# Substitutions in an antibody Fv against a ChsH2 OB-fold protein

The target was the ChsH2 C-terminal OB-fold domain-containing protein from Alphaproteobacteria.

Target sequence: MPMAGCFRPMSDWFSKRIGGDGMKAIGDYIAAAYAAGRIAYQHCSGCGQNQIFARDFCVTCLRPEPEWREAGGIGRIVACTTMHRAPTSEWKARLPYAIALVDIAEGLRVMALADSNLCAGDTARLRDQPVHDLPYFEPMVKI

Starting Fv, numbered sequentially along each chain: VH: QVQLVQSGAEVKKPGASVKVSCKAFGYNFLDGAIHWVRQAPGQGLEWVGWIIGSNGKTNYAQKFQGRVTMTRDTSISTAYMELSRLRSDDTAVYYCARLGEDEPFLVIWGQGTMVTVSS VL: DIQMTQSPSSVSASVGDRVTIACRASESVSIYVNWYQQRPGKAPQLLIYAASNLHSGVPSRFSGSGSGTDFTLTINSLQPEDFATYYCQQIRNFPFTFGGGTKLEIK

The predicted pose of the binder on its target:
């Protein structure tokens, strides 16, 4: 049995709601970007740092209200695994699928769907269109 | 387990400089900023500035601009604050502080370094 | 710079009393105010962040409220260990200025 780390549904993993009105708005923003196949992150104009776990403030310098930005879509694969088991019937119908940890050019580590041919160390890019309403990394053309 | 340990007390004459160190233990020094806060005897807290561990970028309160320099040495997980052209009203306890491990607020404070400026 | 005006500068109260400390910002800081407790000879300790959120491990007798320019820290049922000086701090913009402090003395 594959140990795919599927203690929670894939959709829950990407679009988890957070309590409170401010945290709900943050969750909605991230989910909307994911549904468009894009990755949203926050940028602090006070210190210049980026963050993927969205908050009402910069986790580096504490300045509040970081800016929303969209990743350019280029990254390097840190780890990739193929899932052969899923926690929901929705995702069971989509097996097998690959999940990757990706270091994106914005200096952040993200988790996304990925082409099963990607390996650690590969350069990858976000596909223009979502796959299953989630961001999807595919191989860069190698020279 | 996470802690900040500061250098010992200093006695300086007016016009000199002082450099206070703040060594980090139990966390990745490259994560986040070290903030510096001072407190004159019997007085309130005053924010001095911050330095980011990973890239050395700084931000100083305007009051200290031109006299304060913050640096760090990532190889020994240590931040430094240097204050030049010291005056008697720079006599204070100087604290370094940082975010808690799971809390993005100034939760972890050093023990403080007393700097006395007297002629 | 954003000025934080804290009142009263000192207060004497008895164990079991309710104490309220006020902090006013010179311009709106939304909810971005923290409160600290400082015991004599010790570093400050965070009590409240973002106006009303209790830091982990802080007794529930502490509470914070406010937004914009006017903020309060309330201590219900004052205890002997609450003897300390209390500071507000705005974290809306650099420099992250503190209030002047409120020394709480227990009768």
């Amino acid at each position: 049995m594959p140990m795919a780390g599927c203690f929670r549904p894939m959709s829950d993993w990407f679009s988890k709601r957070i309590g409170g009105d401010g945290m709900k708005a943050i969750g909605d923003y991230i989910a909307a970007a994911y549904a468009a196949g894009r990755i949203a992150y926050q940028h602090c104009s006070g210190c210049g740092q980026n963050q993927i776990f969205a908050r009402d403030f910069c986790v580096t310098c504490l300045r509040p209200e970081p800016e929303w930005r969209e990743a350019g879509g280029i990254g390097r694969i840190v780890a990739c695994t193929t899932m052969h088991r899923a926690p929901t019937s929705e995702w069971k119908a989509r097996l097998p699928y690959a999940i990757a940890l990706v270091d994106i050019a914005e200096g952040l580590r993200v988790m996304a769907l990925a082409d099963s041919n990607l390996c650690a160390g590969d350069t990858a890019r976000l596909r223009d269109q979502p796959v299953h309403d989630l961001p999807y990394f595919e191989p860069m053309v190698k020279i | 387990q996470v802690q900040l340990v500061q250098s010992g007390a200093e006695v300086k004459k007016p016009g000199a400089s002082v450099k206070v160190s703040c060594k980090a233990f139990g966390y990745n020094f490259l994560d986040g900023a070290i903030h510096w806060v001072r407190q004159a005897p019997g007085q309130g807290l005053e924010w001095v500035g911050w330095i980011i561990g990973s890239n050395g970028k700084t931000n100083y309160a305007q009051k200290f601009q031109g006299r304060v320099t913050m640096t760090r040495d990532t190889s020994i997980s240590t931040a430094y604050m240097e204050l030049s052209r010291l005056r008697s009203d720079d006599t204070a306890v100087y604290y370094c502080a940082r975010l808690g491990e799971d809390e993005p607020f100034l939760v972890i404070w050093g023990q403080g370094t007393m700097v006395t400026v007297s002629s | 710079d954003i000025q934080m005006t804290q009142s009263p500068s000192s207060v004497s109260a008895s164990v079991g009393d309710r104490v309220t400390i006020a902090c006013r910002a010179s311009e709106s800081v939304s909810i971005y105010v923290n409160w600290y407790q400082q015991r004599p000879g010790k570093a400050p300790q965070l009590l409240i962040y973002a106006a009303s959120n209790l830091h982990s491990g802080v007794p529930s007798r502490f509470s914070g409220s406010g937004s914009g320019t006017d903020f309060t820290l309330t201590i219900n049922s004052l205890q002997p260990e609450d003897f300390a000086t209390y500071y507000c701090q705005q974290i809306r913009n650099f420099p992250f200025t503190f209030g002047g402090g409120t020394k709480l003395e227990i009768k």

All structures and binding changes were predicted by computer, not measured in the lab.

## Heavy-chain His35Ala

Heavy-chain His35Ala, in CDR-H1, scored far below the starting Fv, which served as the reference. The histidine had only grazed target Thr60, Cys61 and Leu62, yet with alanine the complex could not be modelled reliably. Such light contacts do not explain the drop, though the ring may have supported neighbouring binder side chains.

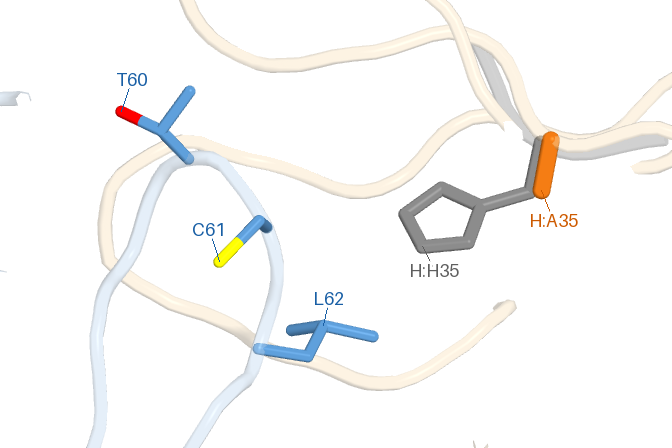
Heavy-chain His35Ala is overlaid on the reference pose beside target Thr60, Cys61 and Leu62, with the old side chain gray, the new one orange and target residues blue. These views use one predicted model apiece and draw its polar contacts as dashes; the description keeps to bonds found in a majority of the models.

## Heavy-chain Leu99Pro + light-chain Phe94Tyr

The design with heavy-chain Leu99Pro + light-chain Phe94Tyr scored below the reference and was dropped. In CDR-H3, Leu99 had rested against target Val59 and Leu62, while Phe94 in CDR-L3 had covered target Gly46, Cys61 and Arg63. No dependable pose emerged. Proline may have distorted its loop, or the tyrosine hydroxyl may have fitted poorly, but their effects could not be separated.

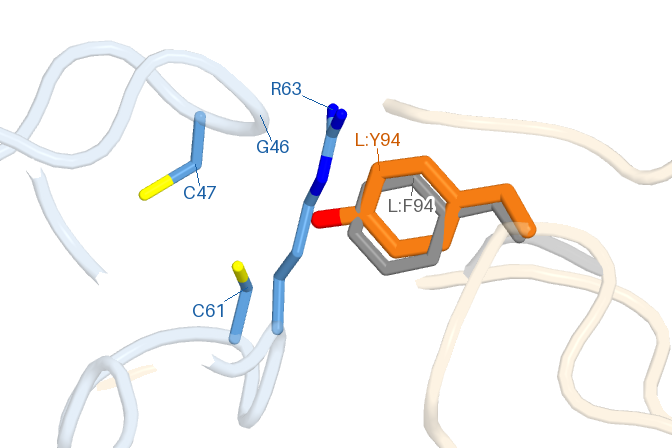
Light-chain Phe94Tyr is overlaid on the reference pose near target Gly46, Cys47, Cys61 and Arg63.

## Heavy-chain Ile52Pro

With heavy-chain Ile52Pro, in CDR-H2, the design fell far below the reference. Isoleucine had nestled against target Cys47, Gln49 and Thr60, whereas the variant's placement was uncertain. Proline has less reach and no backbone amide hydrogen, so it probably compromised both packing and loop shape. Isoleucine stayed.

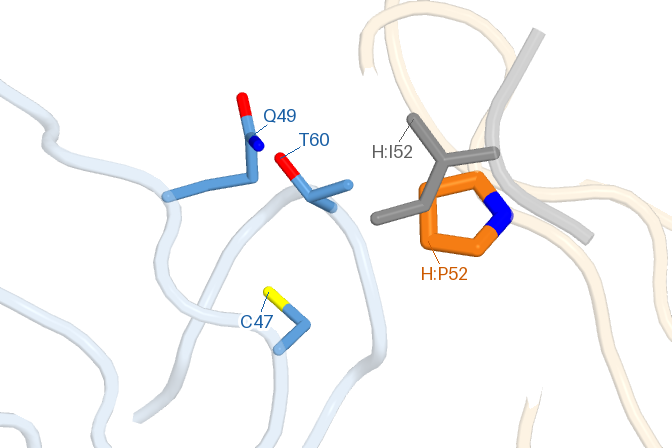
Heavy-chain Ile52Pro is superimposed on the reference pose with target Cys47, Gln49 and Thr60.

## Light-chain Ile91Leu

Light-chain Ile91Leu, in CDR-L3, scored above the reference and was carried forward. Isoleucine had only skimmed target Leu62, Arg63 and Pro64, but leucine settled against Leu62. Moving the branch point farther from the backbone apparently gave a better hydrophobic fit. The gain came even though heavy-chain Leu99 lost its packing with target Val59, as did heavy-chain Phe105 with target Phe57.

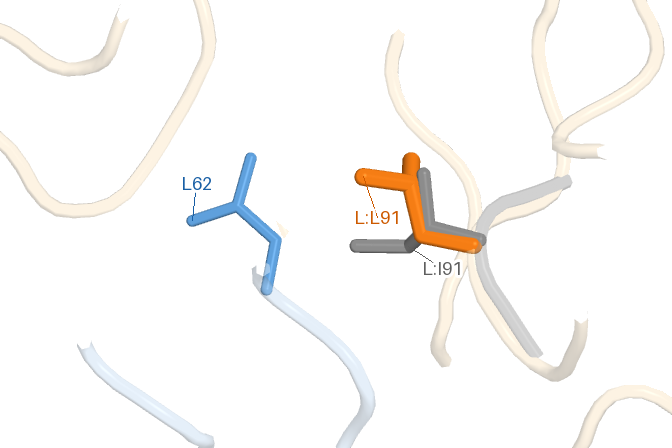
Light-chain Ile91Leu is shown beside target Leu62, with the old binder laid onto the new pose.

## Heavy-chain Leu99Gly + light-chain Ser30Lys

Adding heavy-chain Leu99Gly + light-chain Ser30Lys lifted the design above the reference, and both were kept. Glycine gave up most of the leucine's contact with target Leu62. In CDR-L1, where serine had made no lasting contact, lysine lay against target Glu65 and formed a salt bridge with it. Elsewhere, heavy-chain Asp102 gained a salt bridge with target Arg55, and light-chain Phe96 gained packing against target Arg63. The new charge pairing and a more flexible CDR-H3 were both plausible causes, but neither substitution was tested alone.

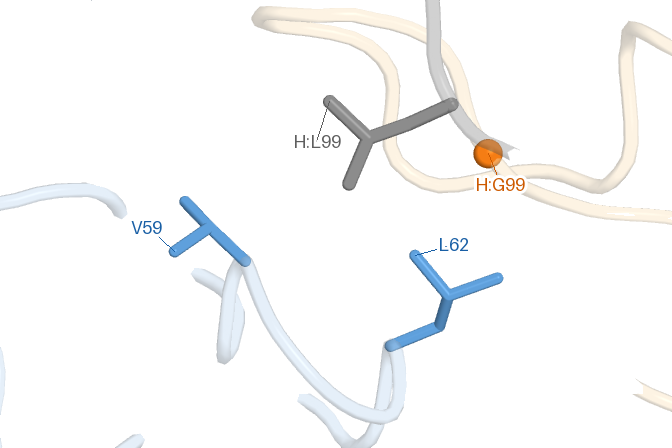
Heavy-chain Leu99Gly is shown with target Val59 and Leu62.

## Light-chain Phe96Tyr

Light-chain Phe96Tyr, in CDR-L3, scored level with the reference, so phenylalanine remained. Its ring had leaned on target Leu62 and Arg63. Tyrosine kept the Leu62 packing and hydrogen-bonded to the backbone of target Cys61 and Arg63. Burying a hydroxyl costs its interactions with water, and the new bonds may only have repaid that cost.

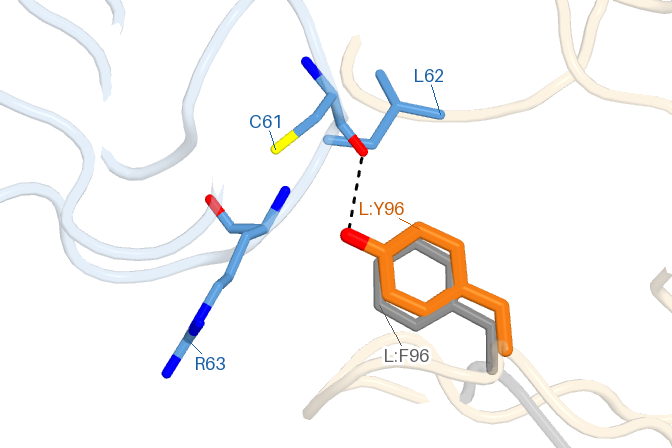
Light-chain Phe96Tyr appears beside target Cys61, Leu62 and Arg63.

## Heavy-chain Asp102Gln

Heavy-chain Asp102Gln, in CDR-H3, made little difference and was not adopted. Aspartate had formed salt bridges with target Arg17 and Arg55, while neutral glutamine found no consistent partner. Those bridges apparently added little on balance, as often happens when water competes for charged groups.

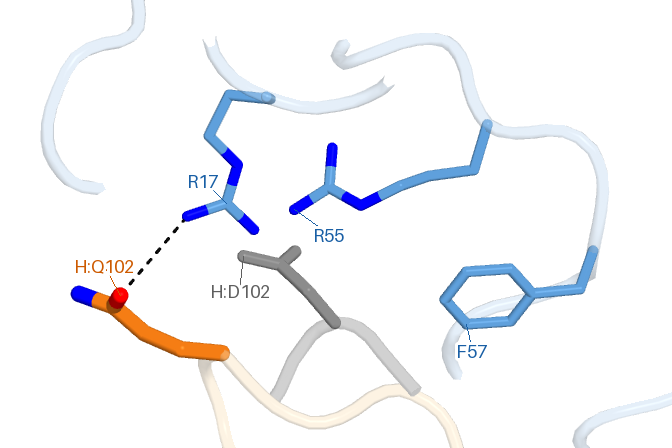
Heavy-chain Asp102Gln is drawn with target Arg17, Arg55 and Phe57.

## Heavy-chain Ile52Pro + light-chain Tyr32Thr

Together, heavy-chain Ile52Pro + light-chain Tyr32Thr scored far below the reference and were discarded. Ile52 had fitted against target Cys47, Gln49 and Thr60. Tyr32, in CDR-L1, had lain across target Pro64 and Glu65 and hydrogen-bonded to the latter. The variant could not be placed reliably. Because the proline had already caused a large drop alone, this design revealed little about the threonine.

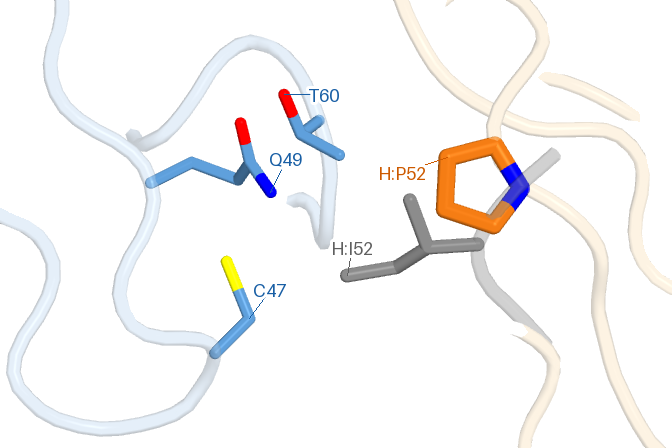
Heavy-chain Ile52Pro is shown near target Cys47, Gln49 and Thr60.

## Heavy-chain Leu106Val + light-chain Asn93Gln

Heavy-chain Leu106Val + light-chain Asn93Gln came in below the reference, and neither was retained. In CDR-H3, the shorter valine lost the leucine's packing against target Leu62. In CDR-L3, glutamine lost the asparagine's faint contact with target Arg63.

Other heavy-chain contacts shifted too: His35 gained a hydrogen bond to the backbone of target Cys61, Phe105 regained target Phe57, and Asp102 lost its bridge to target Arg55. Poorer coverage of Leu62 was a plausible cause of the decline, although the valine was never tested separately.

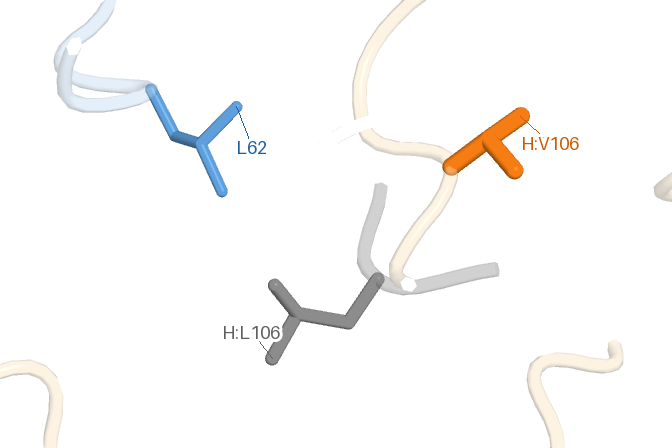
Heavy-chain Leu106Val appears next to target Leu62.

## Heavy-chain Glu103Phe + Pro104Ile

The CDR-H3 pair heavy-chain Glu103Phe + Pro104Ile scored below the reference and was set aside. Glutamate had brushed target Phe57 and Leu62, whereas phenylalanine rested on target Val59. Isoleucine preserved the proline's contact with Phe57. However, heavy-chain Asp102 lost its bridge to target Arg55, and light-chain Leu91 lost its packing with target Leu62. Adding bulk while removing a rigid proline may have reshaped the loop at the expense of existing contacts.

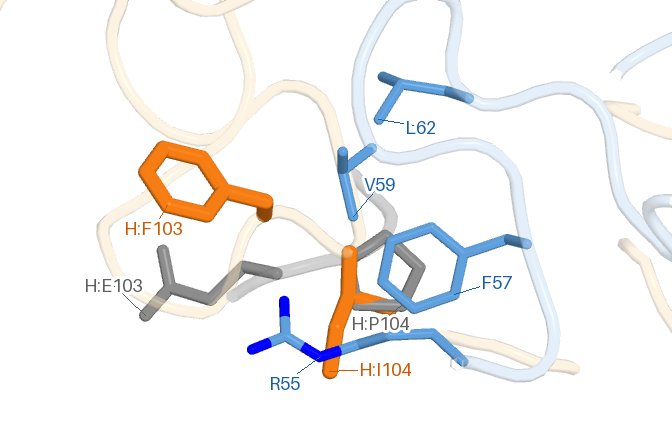
Heavy-chain Glu103Phe + Pro104Ile is shown with target Arg55, Phe57, Val59 and Leu62.

## Heavy-chain Asp102Trp

Heavy-chain Asp102Trp scored on a par with the reference, which stayed in place. Tryptophan exchanged the salt bridges to target Arg17 and Arg55 for packing against target Met10, Trp13 and Arg55, plus a backbone hydrogen bond to Trp13. Since acidic, neutral polar and aromatic side chains all fared alike, this position appeared tolerant, and broader contact brought no predicted benefit.

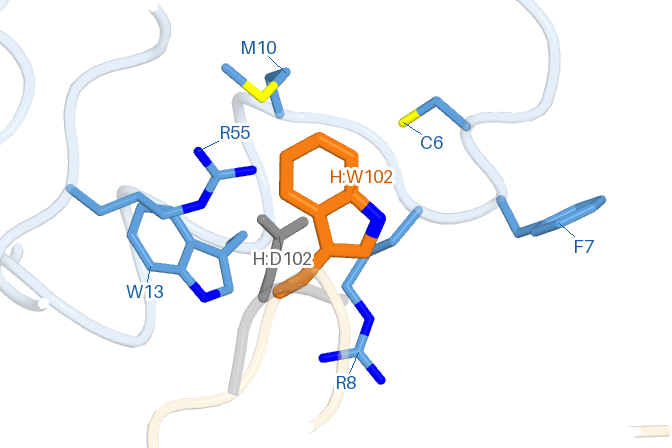
Heavy-chain Asp102Trp is shown near target Met10, Trp13 and Arg55, with the old binder laid onto the new pose.

## Heavy-chain Phe105Gly

The design carrying heavy-chain Phe105Gly, in CDR-H3, scored above the reference and replaced it. Both residues made only glancing contact with target Leu62, so the contacts did not explain the gain. The ring had already lost its packing with target Phe57, and removing it may have relieved crowding or freed the backbone.

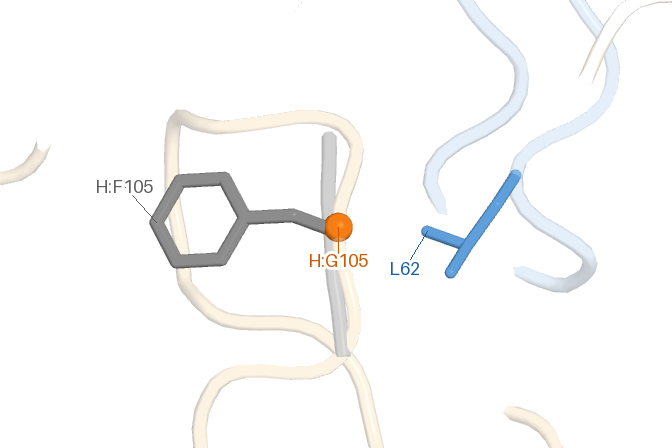
Heavy-chain Phe105Gly is drawn beside target Leu62.

## Heavy-chain Gly32Glu

Heavy-chain Gly32Glu, in CDR-H1, left the design about even with the reference and was not kept. Glycine had lightly touched target Thr60, and glutamate merely skirted target Val59 and Thr60, neither of which offers a complementary charge. A new hydrogen bond between heavy-chain Asn55 and target Gln49 brought no evident advantage.

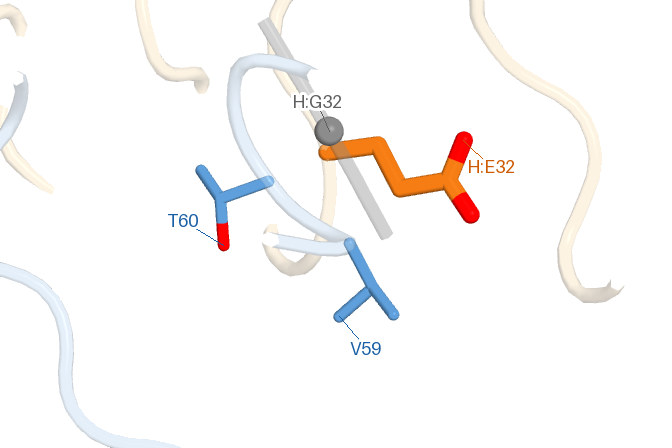
Heavy-chain Gly32Glu appears with target Val59 and Thr60.

## Heavy-chain Ala33Leu

Heavy-chain Ala33Leu, also in CDR-H1, scored far below the reference and was rejected. Alanine's backbone had hydrogen-bonded to the backbone of target Thr60. Leucine pressed against target Thr60 and Cys61, but that bond disappeared. Heavy-chain Trp50 also lost its packing with Cys61, and heavy-chain Ile52 lost its packing with target Cys47 and Thr60. The larger side chain probably wedged apart closely fitted surfaces.

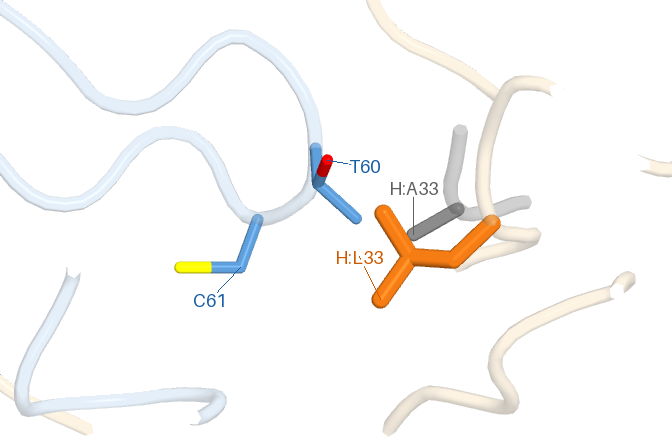
Heavy-chain Ala33Leu is shown against target Thr60 and Cys61.

## The resulting Fv

The best design combined heavy-chain Leu99Gly + Phe105Gly with light-chain Ser30Lys + Ile91Leu. It scored far above the starting Fv, and its interface was predicted with confidence.

Final sequence: VH: QVQLVQSGAEVKKPGASVKVSCKAFGYNFLDGAIHWVRQAPGQGLEWVGWIIGSNGKTNYAQKFQGRVTMTRDTSISTAYMELSRLRSDDTAVYYCARGGEDEPGLVIWGQGTMVTVSS VL: DIQMTQSPSSVSASVGDRVTIACRASESVKIYVNWYQQRPGKAPQLLIYAASNLHSGVPSRFSGSGSGTDFTLTINSLQPEDFATYYCQQLRNFPFTFGGGTKLEIK

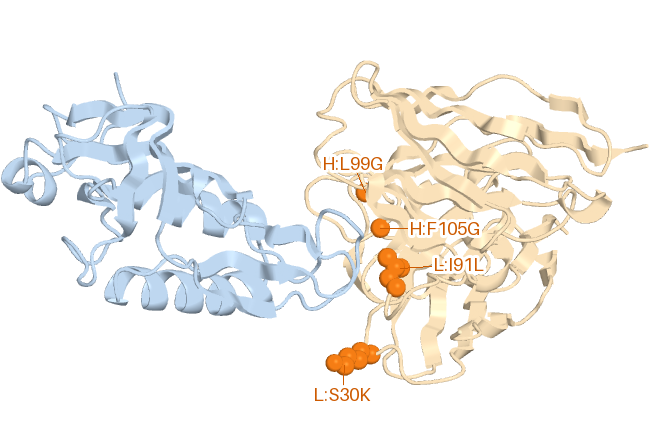
The final complex is shown with the target pale blue, the binder pale orange and the side chains that differ from the start as orange spheres.

## What this target wants from a binder

The predictions favored hydrophobic packing around target Leu62, supplied by light-chain Leu91 and Phe96 and heavy-chain Leu106, with heavy-chain His35 alongside. They also favored a small residue at heavy-chain position 33, allowing a backbone hydrogen bond to target Thr60. Heavy-chain Trp50 and Ile52 and light-chain Phe94 provided bulky nonpolar surfaces around target Cys47 and Cys61, while heavy-chain Lys57 bonded to the Cys47 backbone.

At target Glu65, the favored design offered a positive charge and a hydrogen-bonding aromatic, light-chain Lys30 and Tyr32. Its CDR-H3 kept Pro104 against target Phe57 and carried glycines at positions 99 and 105, although Gly99 and Lys30 were only assessed together.

The predictions disfavored alanine at heavy-chain position 35, proline at 52 and leucine at 33. Paired substitutions suggested caution about proline at heavy-chain position 99, a shorter side chain at 106, or added bulk at 103 and 104. Heavy-chain positions 32 and 102 and light-chain position 96 accepted the substitutions tried without benefit. Overall, predicted binding favored a close fit around the target loop from Thr60 to Glu65 over simply adding contacts.